# Redesigning a nanobody against a bacterial four helix bundle protein

Our target is a four helix bundle protein from bacteria.

Target sequence: MGNGEWAVGGDRPHERLDAWQQGTLLVKAIYGLSAGFPAEERFGLTQQMRRAAVSIPSNLAEGSARNGAREYAHFISVARGSLAELTTQIQIARMLGHLDDTTEILTLTDHVGRLLTGLHRKWSAQ

Starting nanobody, numbered sequentially along the chain: QVQLVESGGGLVQAGGSLRLSCAASGSGVTPISSGWYRQAPGKQRELVAVIRIVGPPEYADSVEGRSTISSDNAKNTVYLQLSSLKPEDTAVYYCNASVLGGSSGGKAEEYWGQGTQVTVSS

A model of the two together, with the target as the first chain:
């Protein structure tokens, strides 16, 4: 299991990564939060946030399946970009009144961010 | 709507072990922390253990070294393993979770289970 407390996935190498595990928990949280957004956002902010969130663990899985540390580091960098996009979208949702407390979800994005940065640093040094 | 259901309680001899389970139901929910509290007759409810999505698990001093909290997020279930049980562990054990969902505007909402009795005989 990931950090031994909150785990998802199975035995594949990317599924043991703390970043991938926390990324999938972030996806679950974003789907739950955005389910409460107004219907007008269904194909706007809701869709955009869900796409950005899903991109994070998806890029980690794709990068881990590729050859070479440089290519993996690139996919990790793409995941970091998607996290930055998502973080901005969370703040926009708050500004629009779709969320009125972002403390917990931003704590999770910060945590995923630290994990992605550490992972990127590791594979950029190879 | 989130519902927490505890199981695994019962009568155990001192020195024995139990595994408590807490299953969370509901779609679109993400527990950000889950924990176990206990309440003996005439006492206040006290924390036993908590597991958080971010950060390490925490344990009350009274169970540190003989308890393990863990989660299975695929099953939305949190477990508390208690070993070296003592008569003073006798209490009703309650599962607690803070859960993110869409209807709360982003605020985590707290839920409690019905409780499961643990009785440790000497």
């Amino acid at each position: 299991m990931g950090n031994g407390e909150w785990a998802v996935g199975g035995d594949r190498p990317h599924e043991r990564l703390d970043a991938w595990q926390q990324g999938t928990l972030l996806v679950k949280a974003i789907y739950g939060l955005s389910a409460g957004f107004p219907a007008e956002e269904r194909f706007g902010l809701t869709q955009q946030m869900r796409r950005a969130a899903v991109s994070i663990p998806s890029n980690l899985a794709e990068g881990s399946a590729r050859n070479g540390a440089r290519e993996y580091a690139h996919f990790i960098s793409v995941a970091r970009g998607s996290l930055a996009e998502l973080t901005t979208q969370i703040q926009i949702a708050r500004m629009l009144g779709h969320l009125d407390d972002t403390t917990e979800i931003l704590t999770l994005t910060d945590h995923v961010g630290r994990l992605l940065t550490g992972l990127h640093r590791k594979w950029s040094a190879q | 709507q989130v519902q927490l259901v505890e199981s695994g309680g019962g009568l155990v001899q001192a020195g024995g072990s139990l595994r408590l389970s807490c299953a969370a139901s509901g779609s679109g929910v993400t527990p950000i922390s889950s924990g176990w509290y206990r309440q003996a007759p005439g006492k206040q409810r006290e924390l036993v253990a908590v597991i958080r999505i971010v950060g390490p698990p925490e344990y009350a001093d009274s169970v540190e070294g003989r308890s393990t909290i863990s989660s299975d997020n695929a099953k939305n279930t949190v477990y508390l393993q208690l070993s070296s049980l003592k008569p003073e562990d006798t209490a009703v054990y309650y599962c607690n979770a803070s859960v993110l969902g869409g209807s709360s505007g982003g605020k985590a909402e707290e839920y409690w289970g019905q409780g499961t009795q643990v009785t440790v005989s000497s």

Every structure and binding verdict here comes from computation, and none from experiment.

## Step 1: P57A and G106Q

We begin with two mutations in the binder. Pro57, in CDR2, has no lasting target contact, while Gly106, in CDR3, grazes the target's Leu33, Leu99 and Asp101.

Predicted affinity is much lower, and no reliable binding arrangement emerges. Glutamine may crowd the target, or losing proline may loosen CDR2; we cannot separate the two.

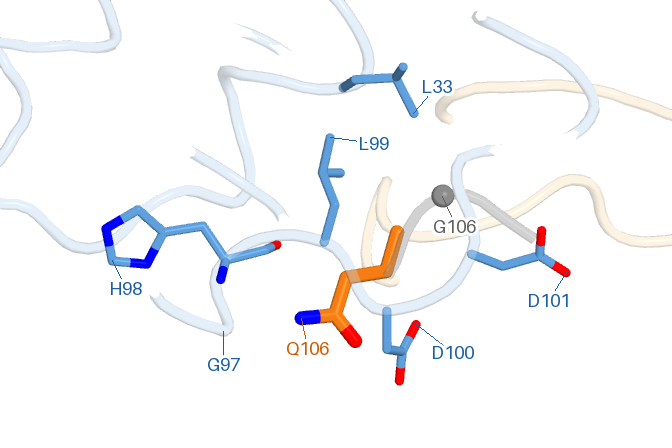
G106Q laid onto the earlier pose near Leu33 and Gly97 to Asp101, with the old side chain gray, the new one orange and target residues blue. Only one of the repeated predictions is pictured each time, with dashes for its possible hydrogen bonds; a bond that most other predictions lack is treated as absent in the text.

## Step 2: G105A

The binder's Gly105, in CDR3, forms backbone-to-backbone hydrogen bonds with Asp100 and Asp101 in a target loop.

Alanine comes out behind in the prediction. Those bonds survive and the methyl group adds no contact, so the contacts leave the drop unexplained.

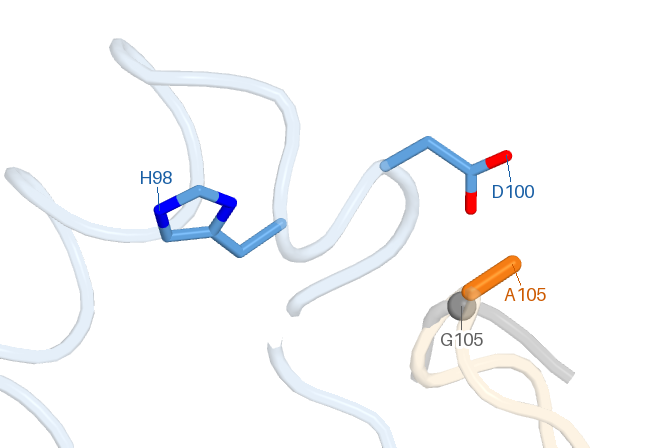
G105A beside the target's His98 and Asp100.

## Step 3: L100T

Also in CDR3, Leu100 rests against the target's helical Glu104.

With threonine, predicted affinity is far lower and the binder finds no convincing placement. A shorter, more polar side chain probably cannot replace leucine's nonpolar surface.

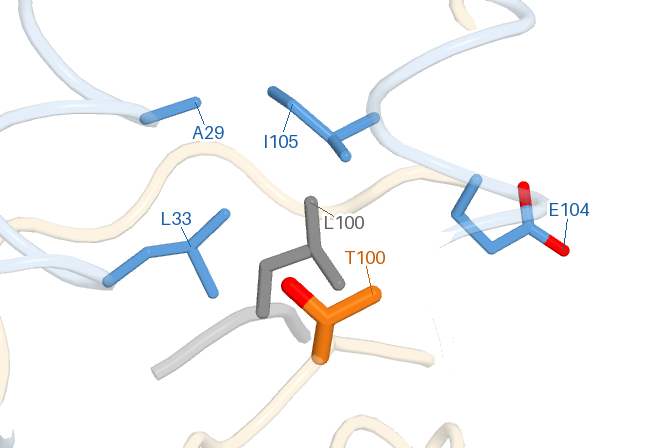
L100T overlaid on the earlier pose, with the target's Ala29, Leu33, Glu104 and Ile105.

## Step 4: I53D

In CDR2, Ile53 lies against the target's Leu25 and Leu108, and its backbone hydrogen-bonds to Gln22.

Aspartate comes out far behind in the prediction, with no dependable complex. Burying a charge between leucines likely costs both hydrophobic contact and the water that stabilizes the charge.

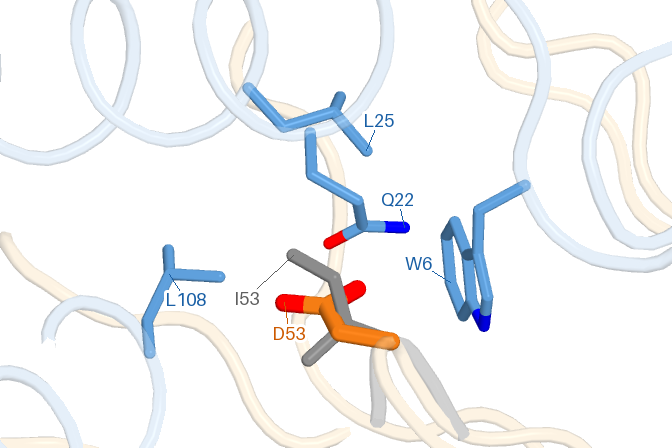
I53D overlaid on the earlier pose, with the target's Trp6, Gln22, Leu25 and Leu108.

## Step 5: V54T

Next door, the binder's Val54 touches the target's Leu108 and His111.

Predicted affinity is higher, so V54T enters the working design. The binder shifts: Thr54 keeps His111 but leaves Leu108, and the binder's Thr30 loses its hydrogen bond to the target's Ala29 backbone. Those losses do not explain a gain, though threonine's valine-like shape with a hydroxyl may suit the polar histidine.

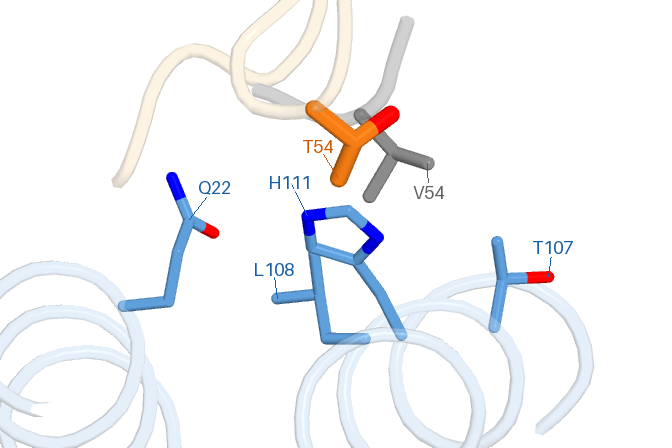
V54T among the target's Gln22, Thr107, Leu108 and His111.

## Step 6: G105Y

We return to Gly105 and its backbone bonds to the target's Asp100 and Asp101.

Tyrosine comes out behind the working design in the prediction. It keeps those bonds and leans on the target's Leu99 and Asp100, while the binder's Ile51, Ile53 and Ser71 reach Trp6 on the target. Added contact evidently does not guarantee a better prediction.

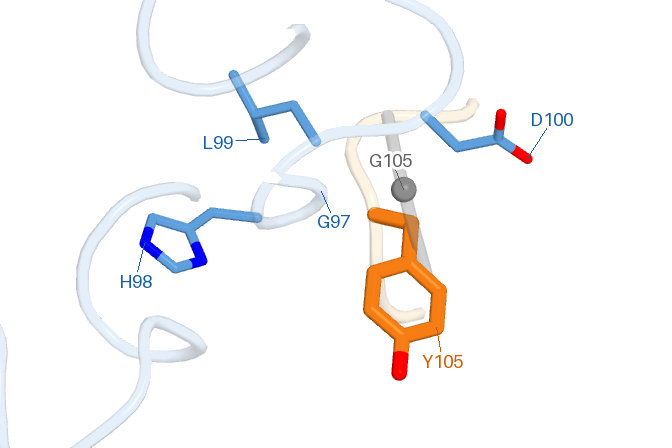
G105Y alongside the target's Gly97, His98, Leu99 and Asp100.

## Step 7: K107Y

Lys107, in CDR3, sits against the target's Asp101.

Predicted affinity is much lower with tyrosine, and the binder's placement becomes uncertain. A flexible, positive side chain probably fits this acidic patch better than a neutral ring.

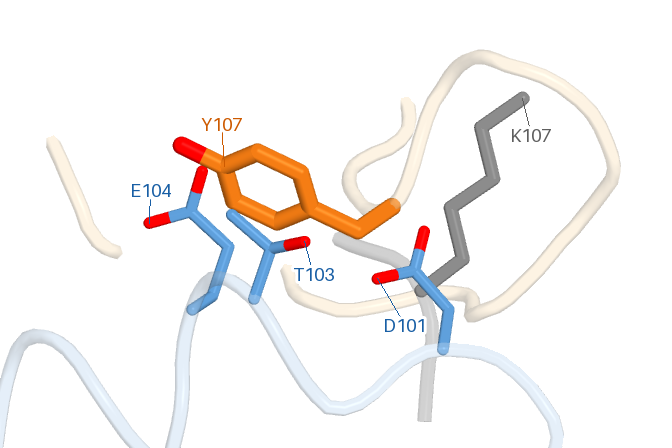
K107Y overlaid on the earlier pose, near the target's Asp101, Thr103 and Glu104.

## Step 8: L100N

In the working design, the binder's Leu100 now contacts the target's Leu33.

Asparagine falls far behind in the prediction and yields no trustworthy pose. It is nearly leucine's size, which suggests that polarity is the problem.

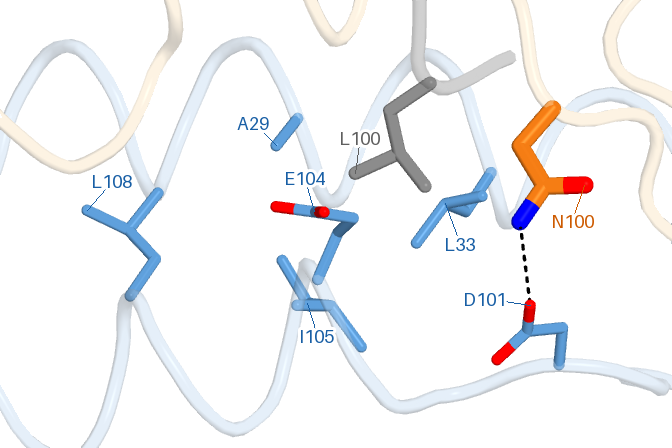
L100N with the target's Ala29, Leu33, Asp101, Glu104, Ile105 and Leu108.

## Step 9: L100D

Now the same leucine, resting on the target's Leu33, becomes aspartate.

Again predicted affinity is far lower, with no settled complex. As with threonine and asparagine, hydrophobic contact is probably lost, and the target's Asp101 and Glu104 may also repel the charge.

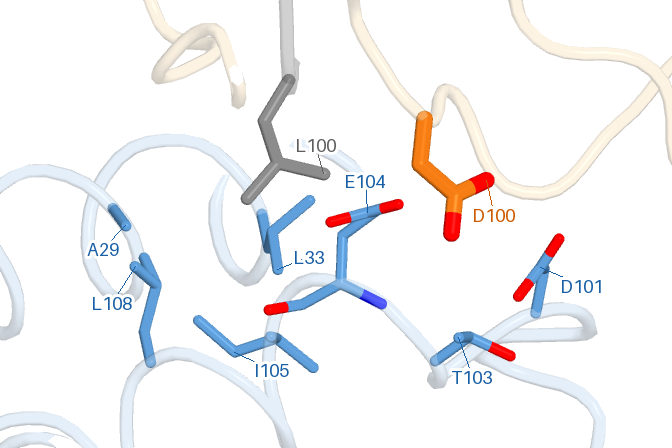
L100D overlaid on the earlier pose, near target residues including Leu33, Asp101 and Glu104.

## Step 10: V29L

Over in CDR1, Val29 only brushes the target's Lys28.

Leucine comes out behind in the prediction. Its contact is just as faint, and the binder shifts. Perhaps the larger side chain reshapes CDR1, but the contacts offer no clear cause.

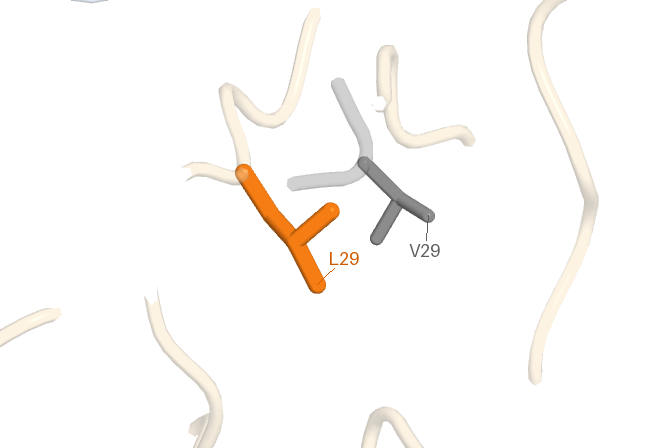
V29L, with no target residue near enough to be drawn.

## Step 11: G106E

Here the mutation is at Gly106 alone, which skims the target's Leu33, Leu99 and Asp101.

Predicted affinity is much lower, and no credible pose appears. Together with the glutamine variant, this suggests little room for a side chain, or a backbone shape that needs glycine.

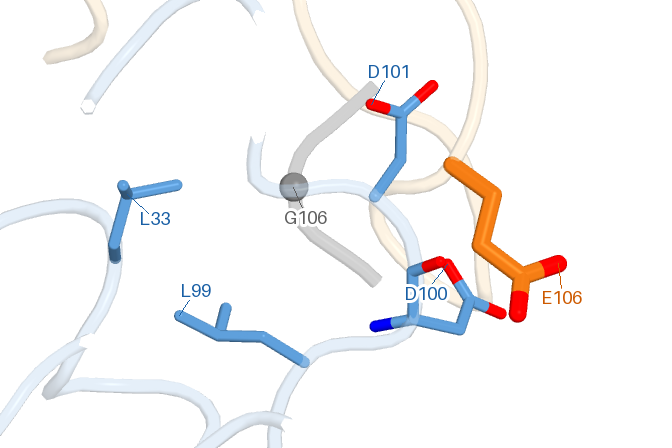
G106E overlaid on the earlier pose, beside the target's Leu33, Leu99, Asp100 and Asp101.

## Step 12: G101R

The binder's Gly101, in CDR3, makes only glancing contact with the target's Leu33.

Arginine comes out about level in the prediction and is not kept. The pose moves, but the contact stays marginal, so the side chain seems to be tolerated without finding a partner.

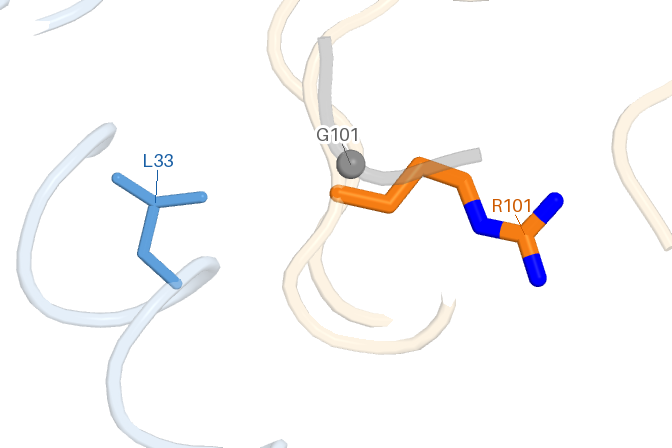
G101R near the target's Leu33.

## Step 13: T30L and T54E

Thr30, in CDR1, lightly touches the target's Lys28 and Ala29, while Thr54, in CDR2, rests on His111.

For the pair, predicted affinity is lower. In a shifted pose, Leu30 meets the target's Leu25, and Glu54 keeps touching His111, hydrogen-bonds to it and forms a salt bridge with Arg114. The shift may cost more than these contacts return, but we cannot single out either mutation.

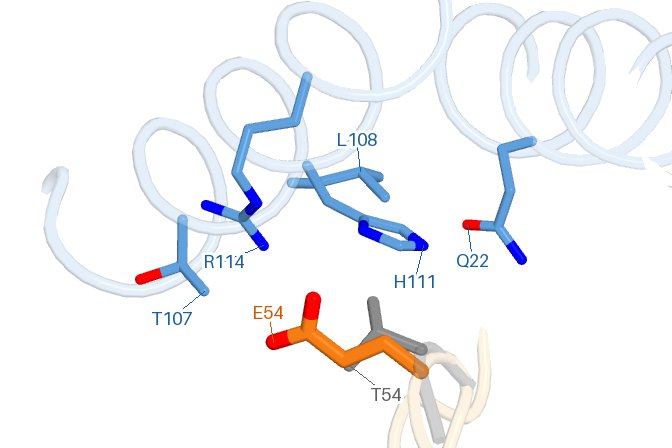
T54E with the target's Gln22, Thr107, Leu108, His111 and Arg114.

## Step 14: G28F and K107R

Gly28, in CDR1, grazes the target's Gly32, and Lys107, in CDR3, contacts Asp101.

Predicted affinity is about unchanged, so the working design stands. The binder shifts, Phe28 lies against the target's Tyr31 and Gly32, and Arg107 adds a salt bridge to Asp101. Any benefit may be offset by the repositioning.

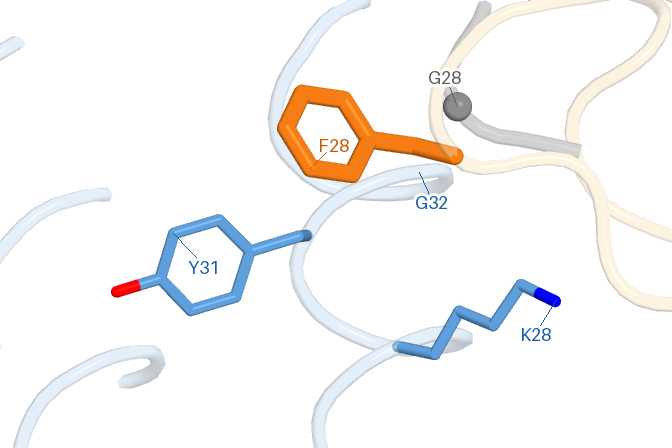
G28F with the old binder laid onto the new pose, near the target's Lys28, Tyr31 and Gly32.

## Step 15: G102P

The binder's Gly102, in CDR3, began with a backbone hydrogen bond to the target's Gly32, but has no steady contact in the working design.

Proline comes out ahead in the prediction, and we carry it forward. Its ring settles against the target's Ala35. It probably supplies a small hydrophobic contact and may also stiffen this glycine-rich loop.

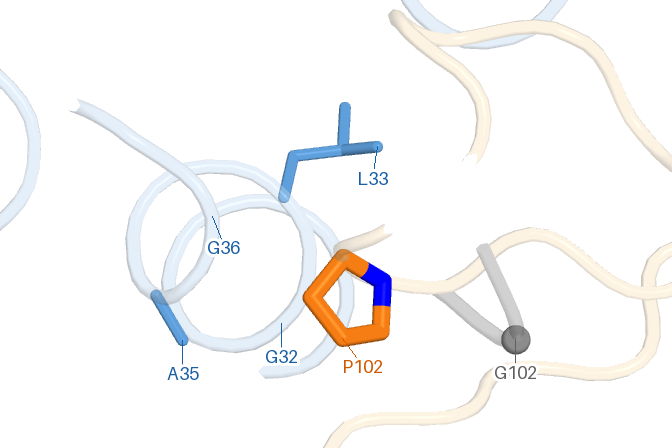
G102P with the old binder laid onto the new pose, near the target's Gly32, Leu33, Ala35 and Gly36.

## Step 16: T30V and T54S

In the new working design, Thr30 touches the target's Ala29, and Thr54 touches both Leu108 and His111.

Predicted affinity is far lower with these mutations. Val30 contacts the target's Lys28 and Ala29, and the binder's Ala108 reaches Glu104, but Ser54 keeps only His111. Losing a methyl at position 54 or a hydroxyl at position 30 could each contribute.

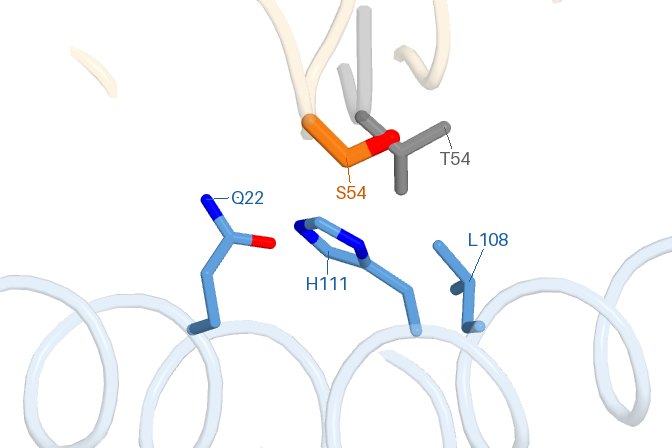
T54S beside the target's Gln22, Leu108 and His111.

## Step 17: K107R

We now see this mutation alone, with Lys107 just brushing the target's Asp101.

The prediction is roughly a tie, and lysine stays. Arginine makes closer contact and a salt bridge with Asp101, but either positive residue seems to serve, perhaps because water weakens such surface pairings.

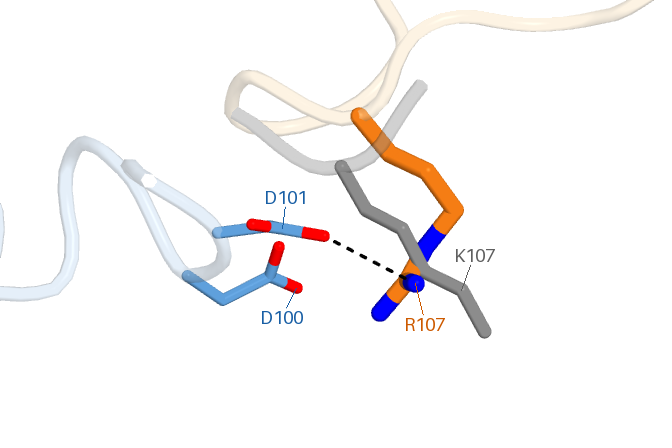
K107R near the target's Asp100 and Asp101.

## Step 18: G101T and G105R

In CDR3, Gly101 skims the target's Gly32 and Leu33, and Gly105 holds its backbone bonds to Asp100 and Asp101.

Predicted affinity is higher, and both mutations join the working design. Thr101 only brushes Leu33. Arg105 keeps the backbone bonds, lies against Asp100 with a salt bridge, and hydrogen-bonds to the target's Gly97 backbone. Elsewhere, the Thr54 backbone bonds to His111, and Lys107 rests on Asp101. Arginine offers charge complementarity that alanine and tyrosine lacked, a plausible reason, although its effect is never isolated from G101T.

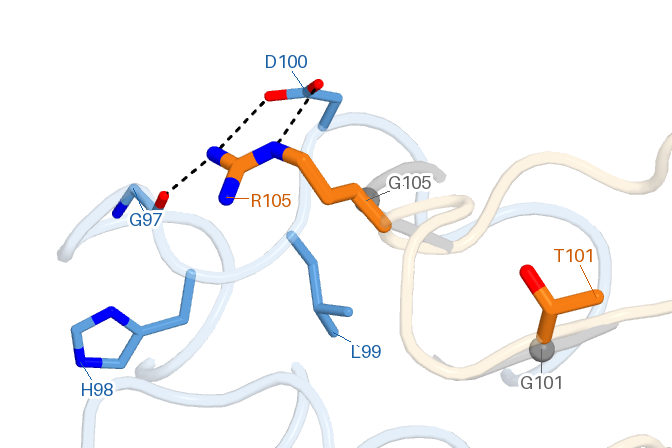
G105R and G101T, with the target's Gly97, His98, Leu99 and Asp100.

## What the predictions favor

The best design overall carries V54T, G101T, G102P and G105R. Its predicted affinity is far higher than the starting nanobody's, and its interface is modelled with confidence.

Final sequence: QVQLVESGGGLVQAGGSLRLSCAASGSGVTPISSGWYRQAPGKQRELVAVIRITGPPEYADSVEGRSTISSDNAKNTVYLQLSSLKPEDTAVYYCNASVLTPSSRGKAEEYWGQGTQVTVSS

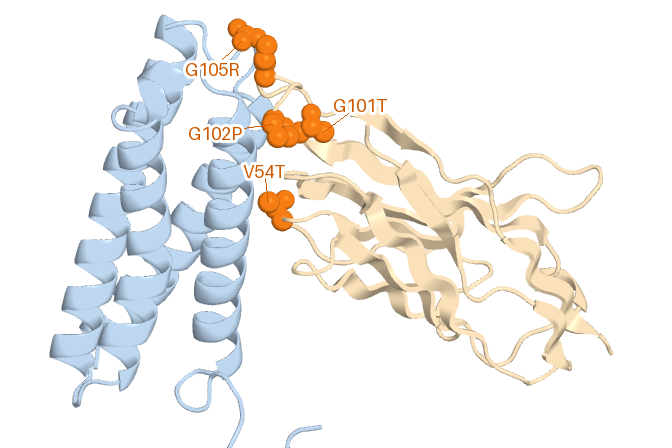
The final complex, with the target pale blue, the binder pale orange and side chains that differ from the start as orange spheres.

Against the target's helices, the predictions favor hydrophobic binder residues: Ile53 on Leu25 and Leu108, Leu100 by Leu33 and Glu104, and Pro102 on Ala35. At binder position 54, beside Leu108 and His111, they favor threonine, which is compact and partly polar.

At the target's acidic loop, they favor backbone pairing from position 105 to Asp100 and Asp101, supported by positive side chains: Arg105, as tested alongside Thr101, and lysine or arginine at 107.

The binder's Val29 and Asn76 hydrogen-bond to the target's Lys28, while Thr30, Ile32 and Asn73 touch Ala29, Glu104 and Leu25 respectively. Of these, Ile32, Asn73 and Asn76 go untested.

The predictions argue against aspartate at binder position 53, polar residues at 100, leucine at 29, alanine or tyrosine at 105, and tyrosine at 107. They favor leaving Gly106 alone, and they do not reward every added contact or salt bridge.